The surface covered by this binder combined a helical stretch, neighbouring strands, a glycine-rich loop and a second loop rich in aromatic residues. It belonged to a DUF541 domain-containing protein from Chitinophaga.

Target sequence: MKKILLAAMVLLAASNSYSQEKETSIEVRGVAKLDREVESYYIDFAIAEEYGETEGRKPFEDLKKAFFAKAKAAGLEESRFKEDKMAYQALQYYREGTLYTFETRTKEELLKATRLANGGGVVTIAGSRLKFKPVKDDEKLYDAAFSVCKEKAASLAKALNKKLGAVLTVTDYTSPELVSEENFYYKPATDQYYYLSVKFAIE

Starting minibinder, 70 residues: SLEALVNSPAALRQLRVILFLLAPKDDPNDLSDEEMEQIIIDFFKDQGVPASDEEYREKAKYVARKFRSQ

Backbone model:
Amino acid sequence: MKKILLAAMVLLAASNSYSQEKETSIEVRGVAKLDREVESYYIDFAIAEEYGETEGRKPFEDLKKAFFAKAKAAGLEESRFKEDKMAYQALQYYREGTLYTFETRTKEELLKATRLANGGGVVTIAGSRLKFKPVKDDEKLYDAAFSVCKEKAASLAKALNKKLGAVLTVTDYTSPELVSEENFYYKPATDQYYYLSVKFAIE
Amino acid sequence: SLEALVNSPAALRQLRVILFLLAPKDDPNDLSDEEMEQIIIDFFKDQGVPASDEEYREKAKYVARKFRSQ
């Protein structure tokens, strides 16, 4: 009984060893995180006449004058606002109005601009976006992601009583579209991930 | 009215941008309940909607719960 069980365990171990030699590799995934730097913030203002034929409603030109007077009082000159009538048409308000885009590099100025809207009145925020600075040092981020893979693979090889061998395959799962702009209105995603899958031989 | 304001999608969008800009590390979830509620109260006052202090606090709690559940 004990000798037959020992022989069976040795055969199972040899069979497992043969199977592992046939699949003599391990594949691991590694991630390096980049906090993307913001280049610019954008905010879109829709200025539109009130719905219906309400007495005392202001013509669009008066709404526009009032908006830019408020902007100037906040230190934001009219030349800072770029009109985009096609973007306004896309809102499908079907009333006289326009859209202005304001761009800034600072949160302080963006806050001033954000406060120009009047909470669902005739000046509303139609969109808010940020633009990321380009990523310059991809090599360092890929190196970091690979180092994570190597650490994981070394730990797994040790658990199997094997030595970590050569790299057999590297697969890049990093998003092919590093987004240059992202909409934000609550919690914008500023994280980017460099993501590799690496297959290592084990010996 | 304050009730109309807290149910306005455009007002809530403006408020969400403000919360982002004032939050630590650009994450409104890092604001304490008291911090978020005060920012919301300040927004209500900036919009010029008159209300009692009690009504401001109650509506700010309502809006804060709405934002955290999303």

The binder's second helix supplied most of the interface, and the loop after it reached target K107, Y186 and K187. Every structure and binding outcome here came from computation, not experiment. Each mutant was compared with the reference, the best design up to that point.

## Mutant 1

With L to F at position 22 and D to H at position 26, the binder was predicted to hold the target far less firmly. Binder L22 had grazed target L111, and D26 had formed a salt bridge with target K107. The mutant could not be placed reliably, so neither the added bulk nor the lost charge could be singled out.

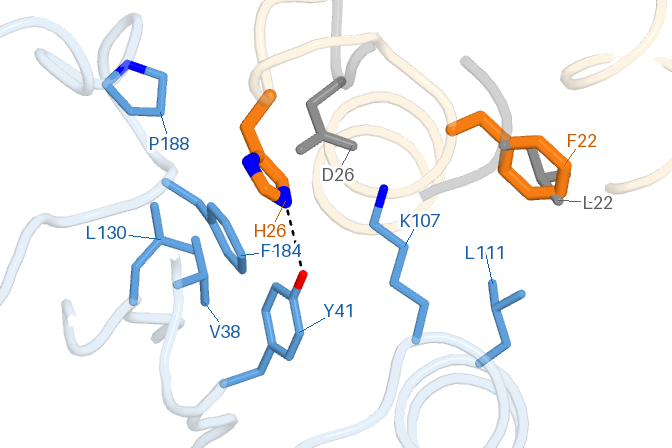
Substitutions L to F at position 22 and D to H at position 26 near target K107 and L111, with old side chains gray, new ones orange and target residues blue. Throughout, dashed lines are the polar contacts of just the one model drawn; only those that persist from model to model count as bonds in the text.

## Mutant 2

Between the reference and a mutant with L to Y at position 5 and R to E at position 13, the better predicted binder was the reference. Y5, in the first helix, gained contact with target G119, but E13 only brushed target I125 and Y185, where R13 had packed. The shorter, acidic side chain may have covered that patch poorly.

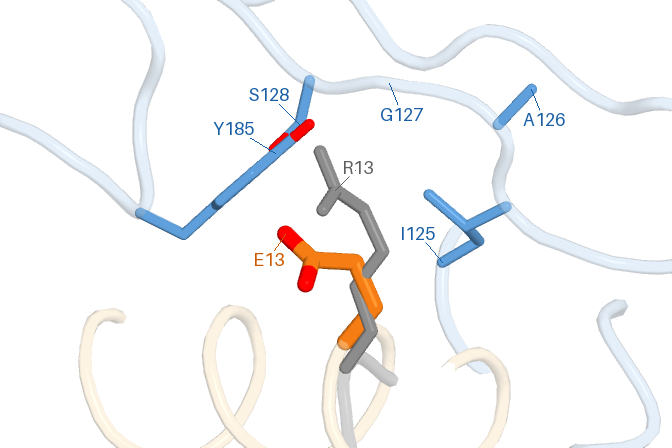
R to E at position 13, near target I125 and Y185.

## Mutant 3

In the model, Q to D at position 14 made the binder far less sticky toward the target. Q14 had hydrogen-bonded to the backbone of target T114, A117 and G119 while resting against A117 and I125. No dependable complex emerged, plausibly because aspartate is shorter and cannot donate hydrogen bonds as an amide does.

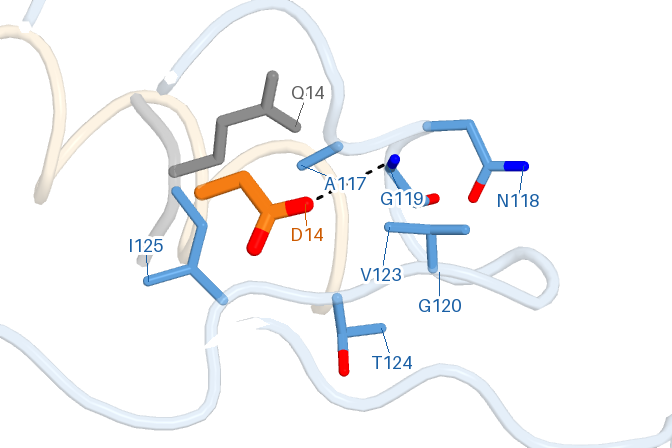
Q to D at position 14, near target A117, G119 and I125.

## Mutant 4

Together, A to S at position 11 and D to Y at position 27 were expected to leave binding much less tight. S11 lost alanine's contact with target G119, and Y27 traded a salt bridge with target K187 for a glancing touch on P188. The binder shifted, also losing contacts with target T124, K107 and Y186.

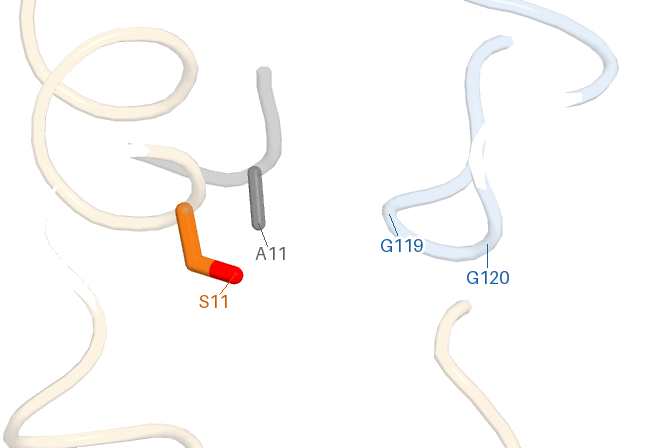
A to S at position 11, near target G119 and G120.

## Mutant 5

With Q to I at position 14 and L to Q at position 21, the modelled hold on the target was far weaker. L21 had lain against target K107, L110 and L111. No trustworthy arrangement was found, perhaps because the pair removed the amide at 14 while putting a polar group on a greasy patch.

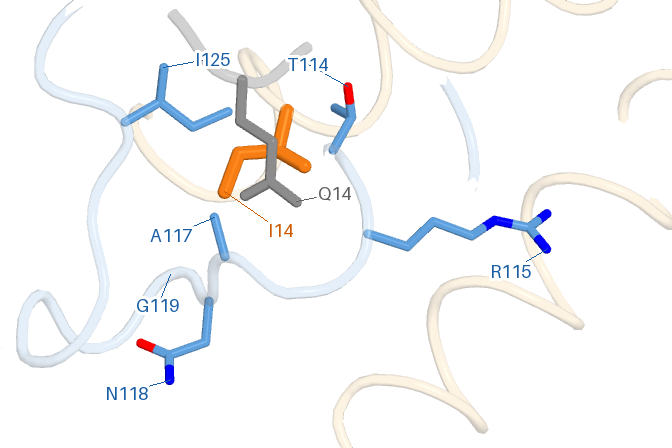
Q to I at position 14, near target T114, A117 and G119.

## Mutant 6

Of the reference and a mutant with L to F at position 5 and I to F at position 18, the reference was computed to bind better. F5 reached target G119, while F18 kept isoleucine's contact with target L111 but exchanged T114 for R115. Binder D27 and P28 let go of target K187 and Y186, which may have outweighed the new packing.

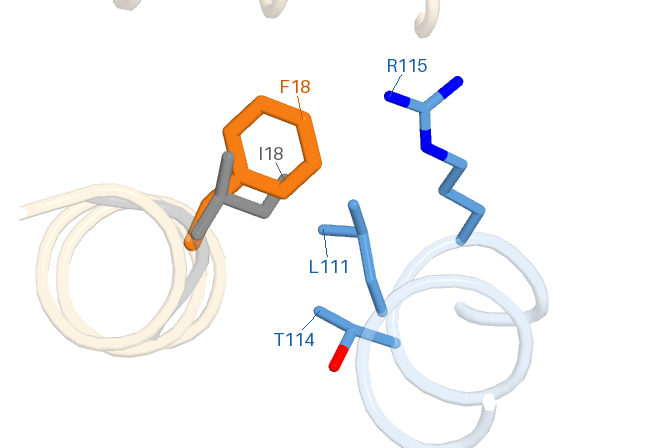
I to F at position 18, near target L111, T114 and R115.

## Mutant 7

R to S at position 13 lowered the binder's predicted stickiness. Serine made no lasting contact where arginine had leaned on target I125 and Y185, and binder R16 came away from target Y186. Position 13 apparently needed enough side chain to reach the strand surface.

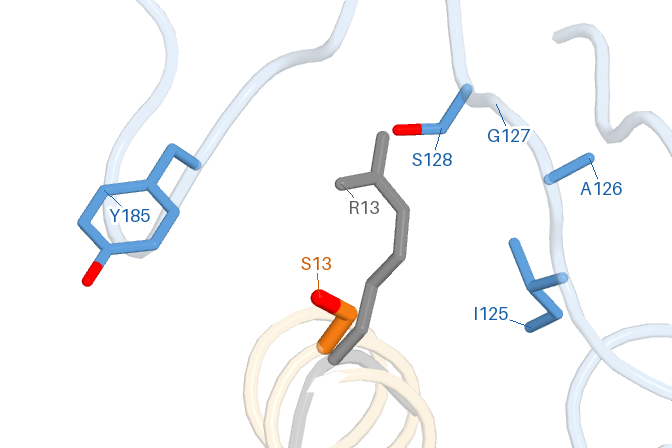
R to S at position 13, near target I125, S128 and Y185.

## Mutant 8

A to T at position 11 and V to Y at position 17 were predicted to leave the binder far more loosely bound. A11 had met target G119, and V17 target T114. The mutant's placement was uncertain, so crowding by the larger side chains remained only a possibility.

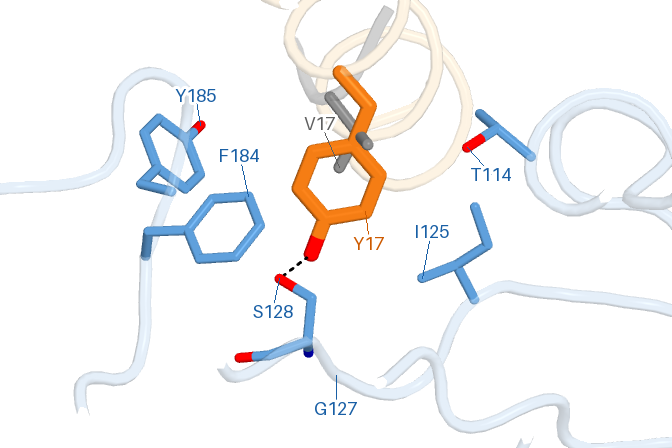
V to Y at position 17, near target T114, F184 and Y185.

## Mutant 9

With F to H at position 20 and L to Y at position 21, the computed grip was far less firm. F20 had rested on target F184 and P188, and L21 on the target's helical face. No reliable structure resulted, though added polarity at both hydrophobic contacts offered a plausible explanation.

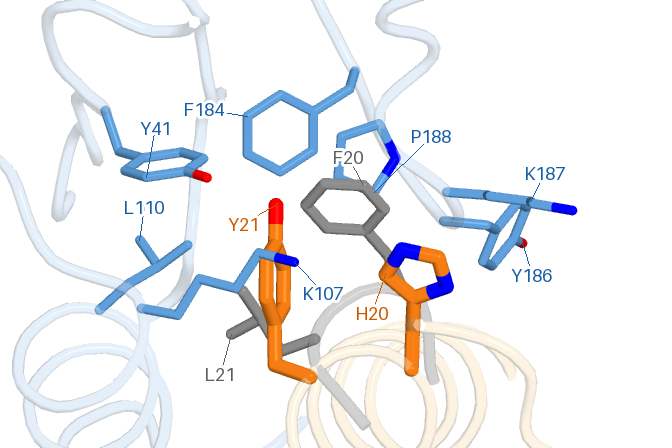
F to H at position 20 and L to Y at position 21, near target L110, F184 and P188.

## Mutant 10

Between the reference and a mutant with A to Y at position 11 and L to Q at position 21, the prediction favored the reference by a wide margin. The old residues had touched target G119 and the helical face, respectively, and the new contacts could not be established. Sharing Q21 with mutant 5 cast suspicion on that glutamine without isolating it.

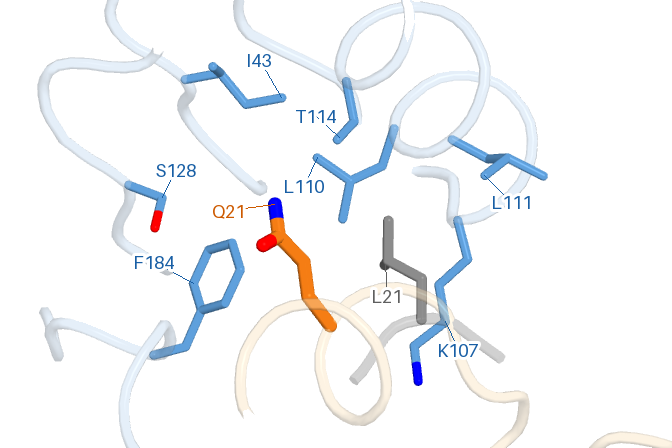
L to Q at position 21, near target K107, L110 and L111.

## Mutant 11

In the model, A to D at position 10 and R to G at position 16 made the binder stickier, and this mutant became the reference. D10 kept alanine's contact with target T124. Where R16 had packed against target Y185 and Y186, G16 formed a main-chain hydrogen bond with the Y186 backbone. Binder V17, P28 and N29 gained contacts with target F184, K187 and Y186, respectively. Removing the long side chain may have let the aromatic loop settle closer, although neither substitution was tested alone.

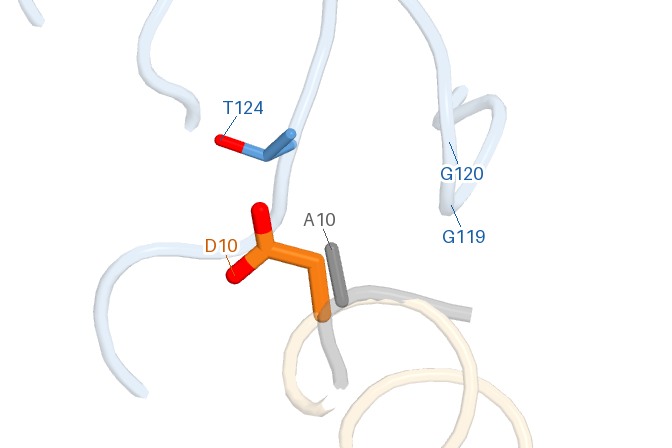
A to D at position 10, near target G120 and T124.

## Mutant 12

D to G at position 27 and N to T at position 29 were expected to leave binding about as tight, and were not kept. Position 27 went from skimming target K187 to skimming P188, and T29 lacked asparagine's hydrogen bond to target Y186. Binder F20 also lost target Y41, and D26 its salt bridge. The contacts did not explain why these losses cost so little.

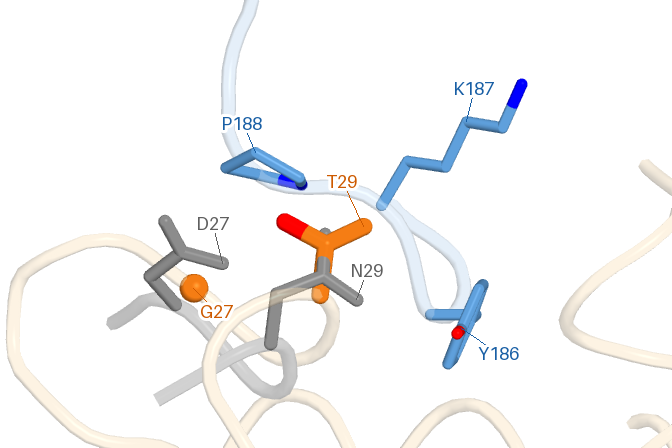
D to G at position 27 and N to T at position 29, near target Y186, K187 and P188.

## Mutant 13

With I to R at position 18 and A to Q at position 23, the binder was predicted to hold on far less firmly. R18 still touched target L111 but brought positive charge close to target R115, a likely repulsion. Q23, like the alanine, made only marginal contact. Binder D46 gained a salt bridge with R115, while D26 lost its bridge to target K107 and P28 left the aromatic loop.

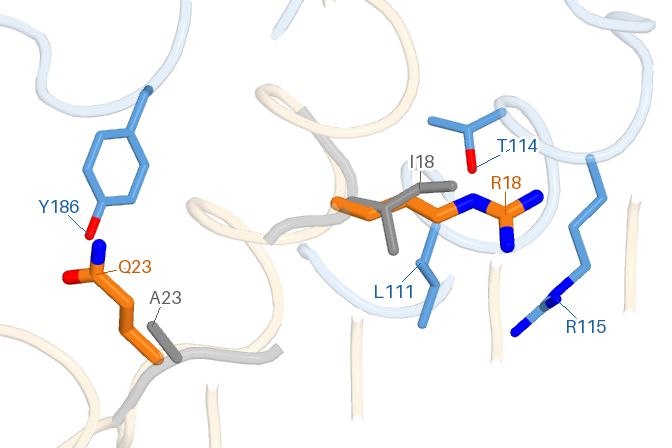
I to R at position 18 and A to Q at position 23, near target L111, R115 and Y186.

## Mutant 14

Of the reference and the mutant with R to H at position 13, the better predicted binder was the mutant, which became the reference. R13 had been resting against target I125, whereas H13 hydrogen-bonded to target S128 and packed against Y185. A compact polar ring seemed to suit this site, combining the two kinds of contact as glutamate and serine had not in the starting design.

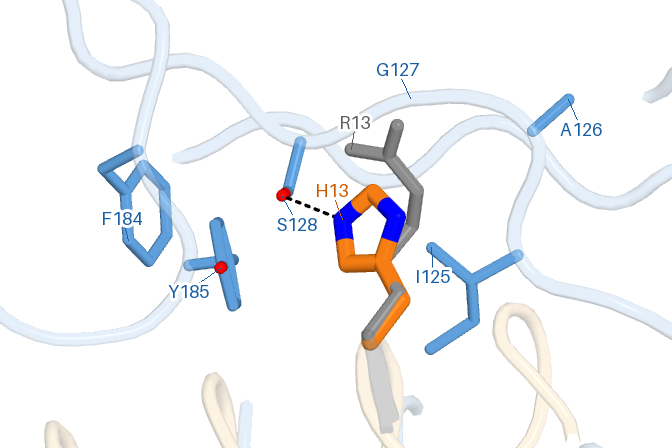
R to H at position 13, near target I125, S128 and Y185.

## Mutant 15

L to A at position 21 and D to P at position 46 raised the computed stickiness, and both were carried forward. A21 retained target L110 and L111 but gave up K107, which now hydrogen-bonded to the backbone of binder F20. Binder H13 and V17 gained target G127 and L110, although some packing elsewhere was lost. The smaller alanine may have allowed closer seating. Position 46, in the third helix, had no stable target contact before or after, but an indirect effect remained possible.

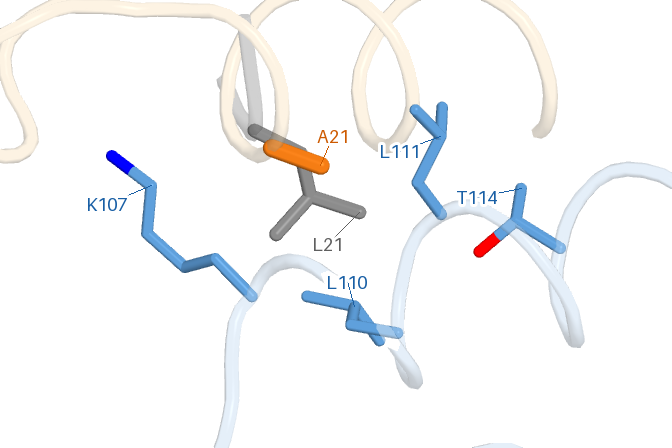
L to A at position 21, near target K107, L110 and L111.

## Mutant 16

D to R at position 10 and F to I at position 20 were predicted to leave binding far less tight. Position 10 moved from target G120 to T124. F20 had nestled among target Y41, K107, L110, F184 and P188, whereas I20 kept only the F184 packing and the backbone bond to K107. Isoleucine probably underfilled this pocket, though R10 may have contributed.

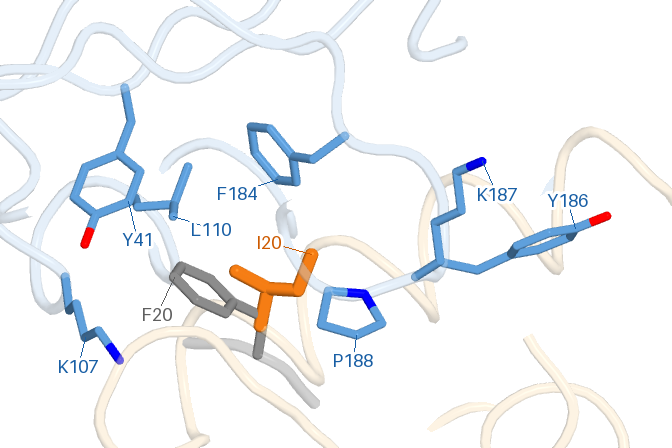
F to I at position 20, near target Y41, L110, F184 and P188.

## Mutant 17

With A to H at position 11, the modelled binder held the target about as firmly, so the reference stood. H11 lay against target G119, which alanine had only grazed. This tolerance hinted that the partner substitutions mattered more in mutants 4, 8 and 10, although those were built on a different background.

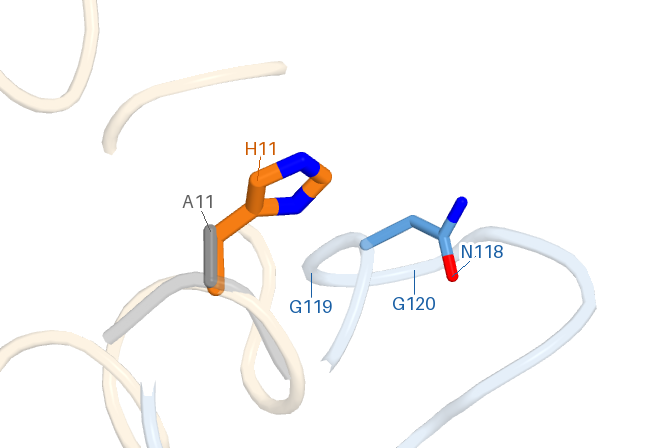
A to H at position 11, near target N118, G119 and G120.

## What the predictions favored

The best design was mutant 15, carrying D10, H13, G16, A21 and P46, and it was predicted to bind far better than the start.

Its sequence: SLEALVNSPDALHQLGVILFALAPKDDPNDLSDEEMEQIIIDFFKPQGVPASDEEYREKAKYVARKFRSQ

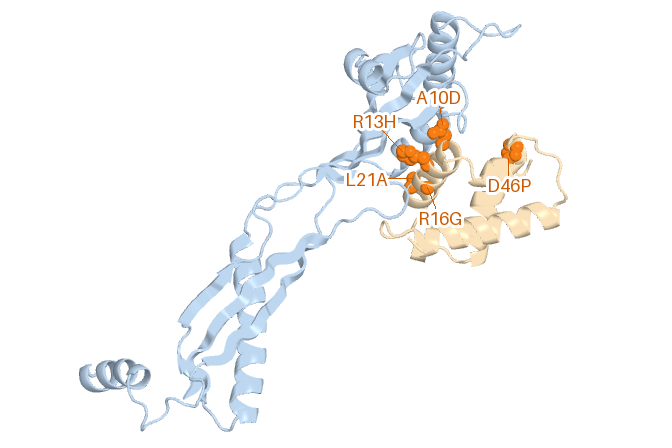
The whole final complex, with the target pale blue, the binder pale orange and side chains that differ from the start as orange spheres.

The predictions favored an interface carried by the binder's second helix. Its polar anchors were an amide at 14, bonded to the backbone of target T114, A117 and G119, and histidine at 13, against target S128 and Y185. Modest aliphatic side chains at 17, 18 and 21 covered target L110, L111 and T114, while phenylalanine at 20 filled the pocket beside target F184. Glycine at 16 and alanine at 21 each arrived with another substitution, but both suggested that less bulk could improve the fit. Position 11 tolerated histidine, and the loop tolerated changes at 27 and 29 in one pairing.

The clearest things to avoid were aspartate at 14 and serine at 13. On the less direct evidence of paired substitutions, the predictions also disfavored large rings at 17, 18 or 21, glutamine at 21, replacing F20, and positive charge facing target R115.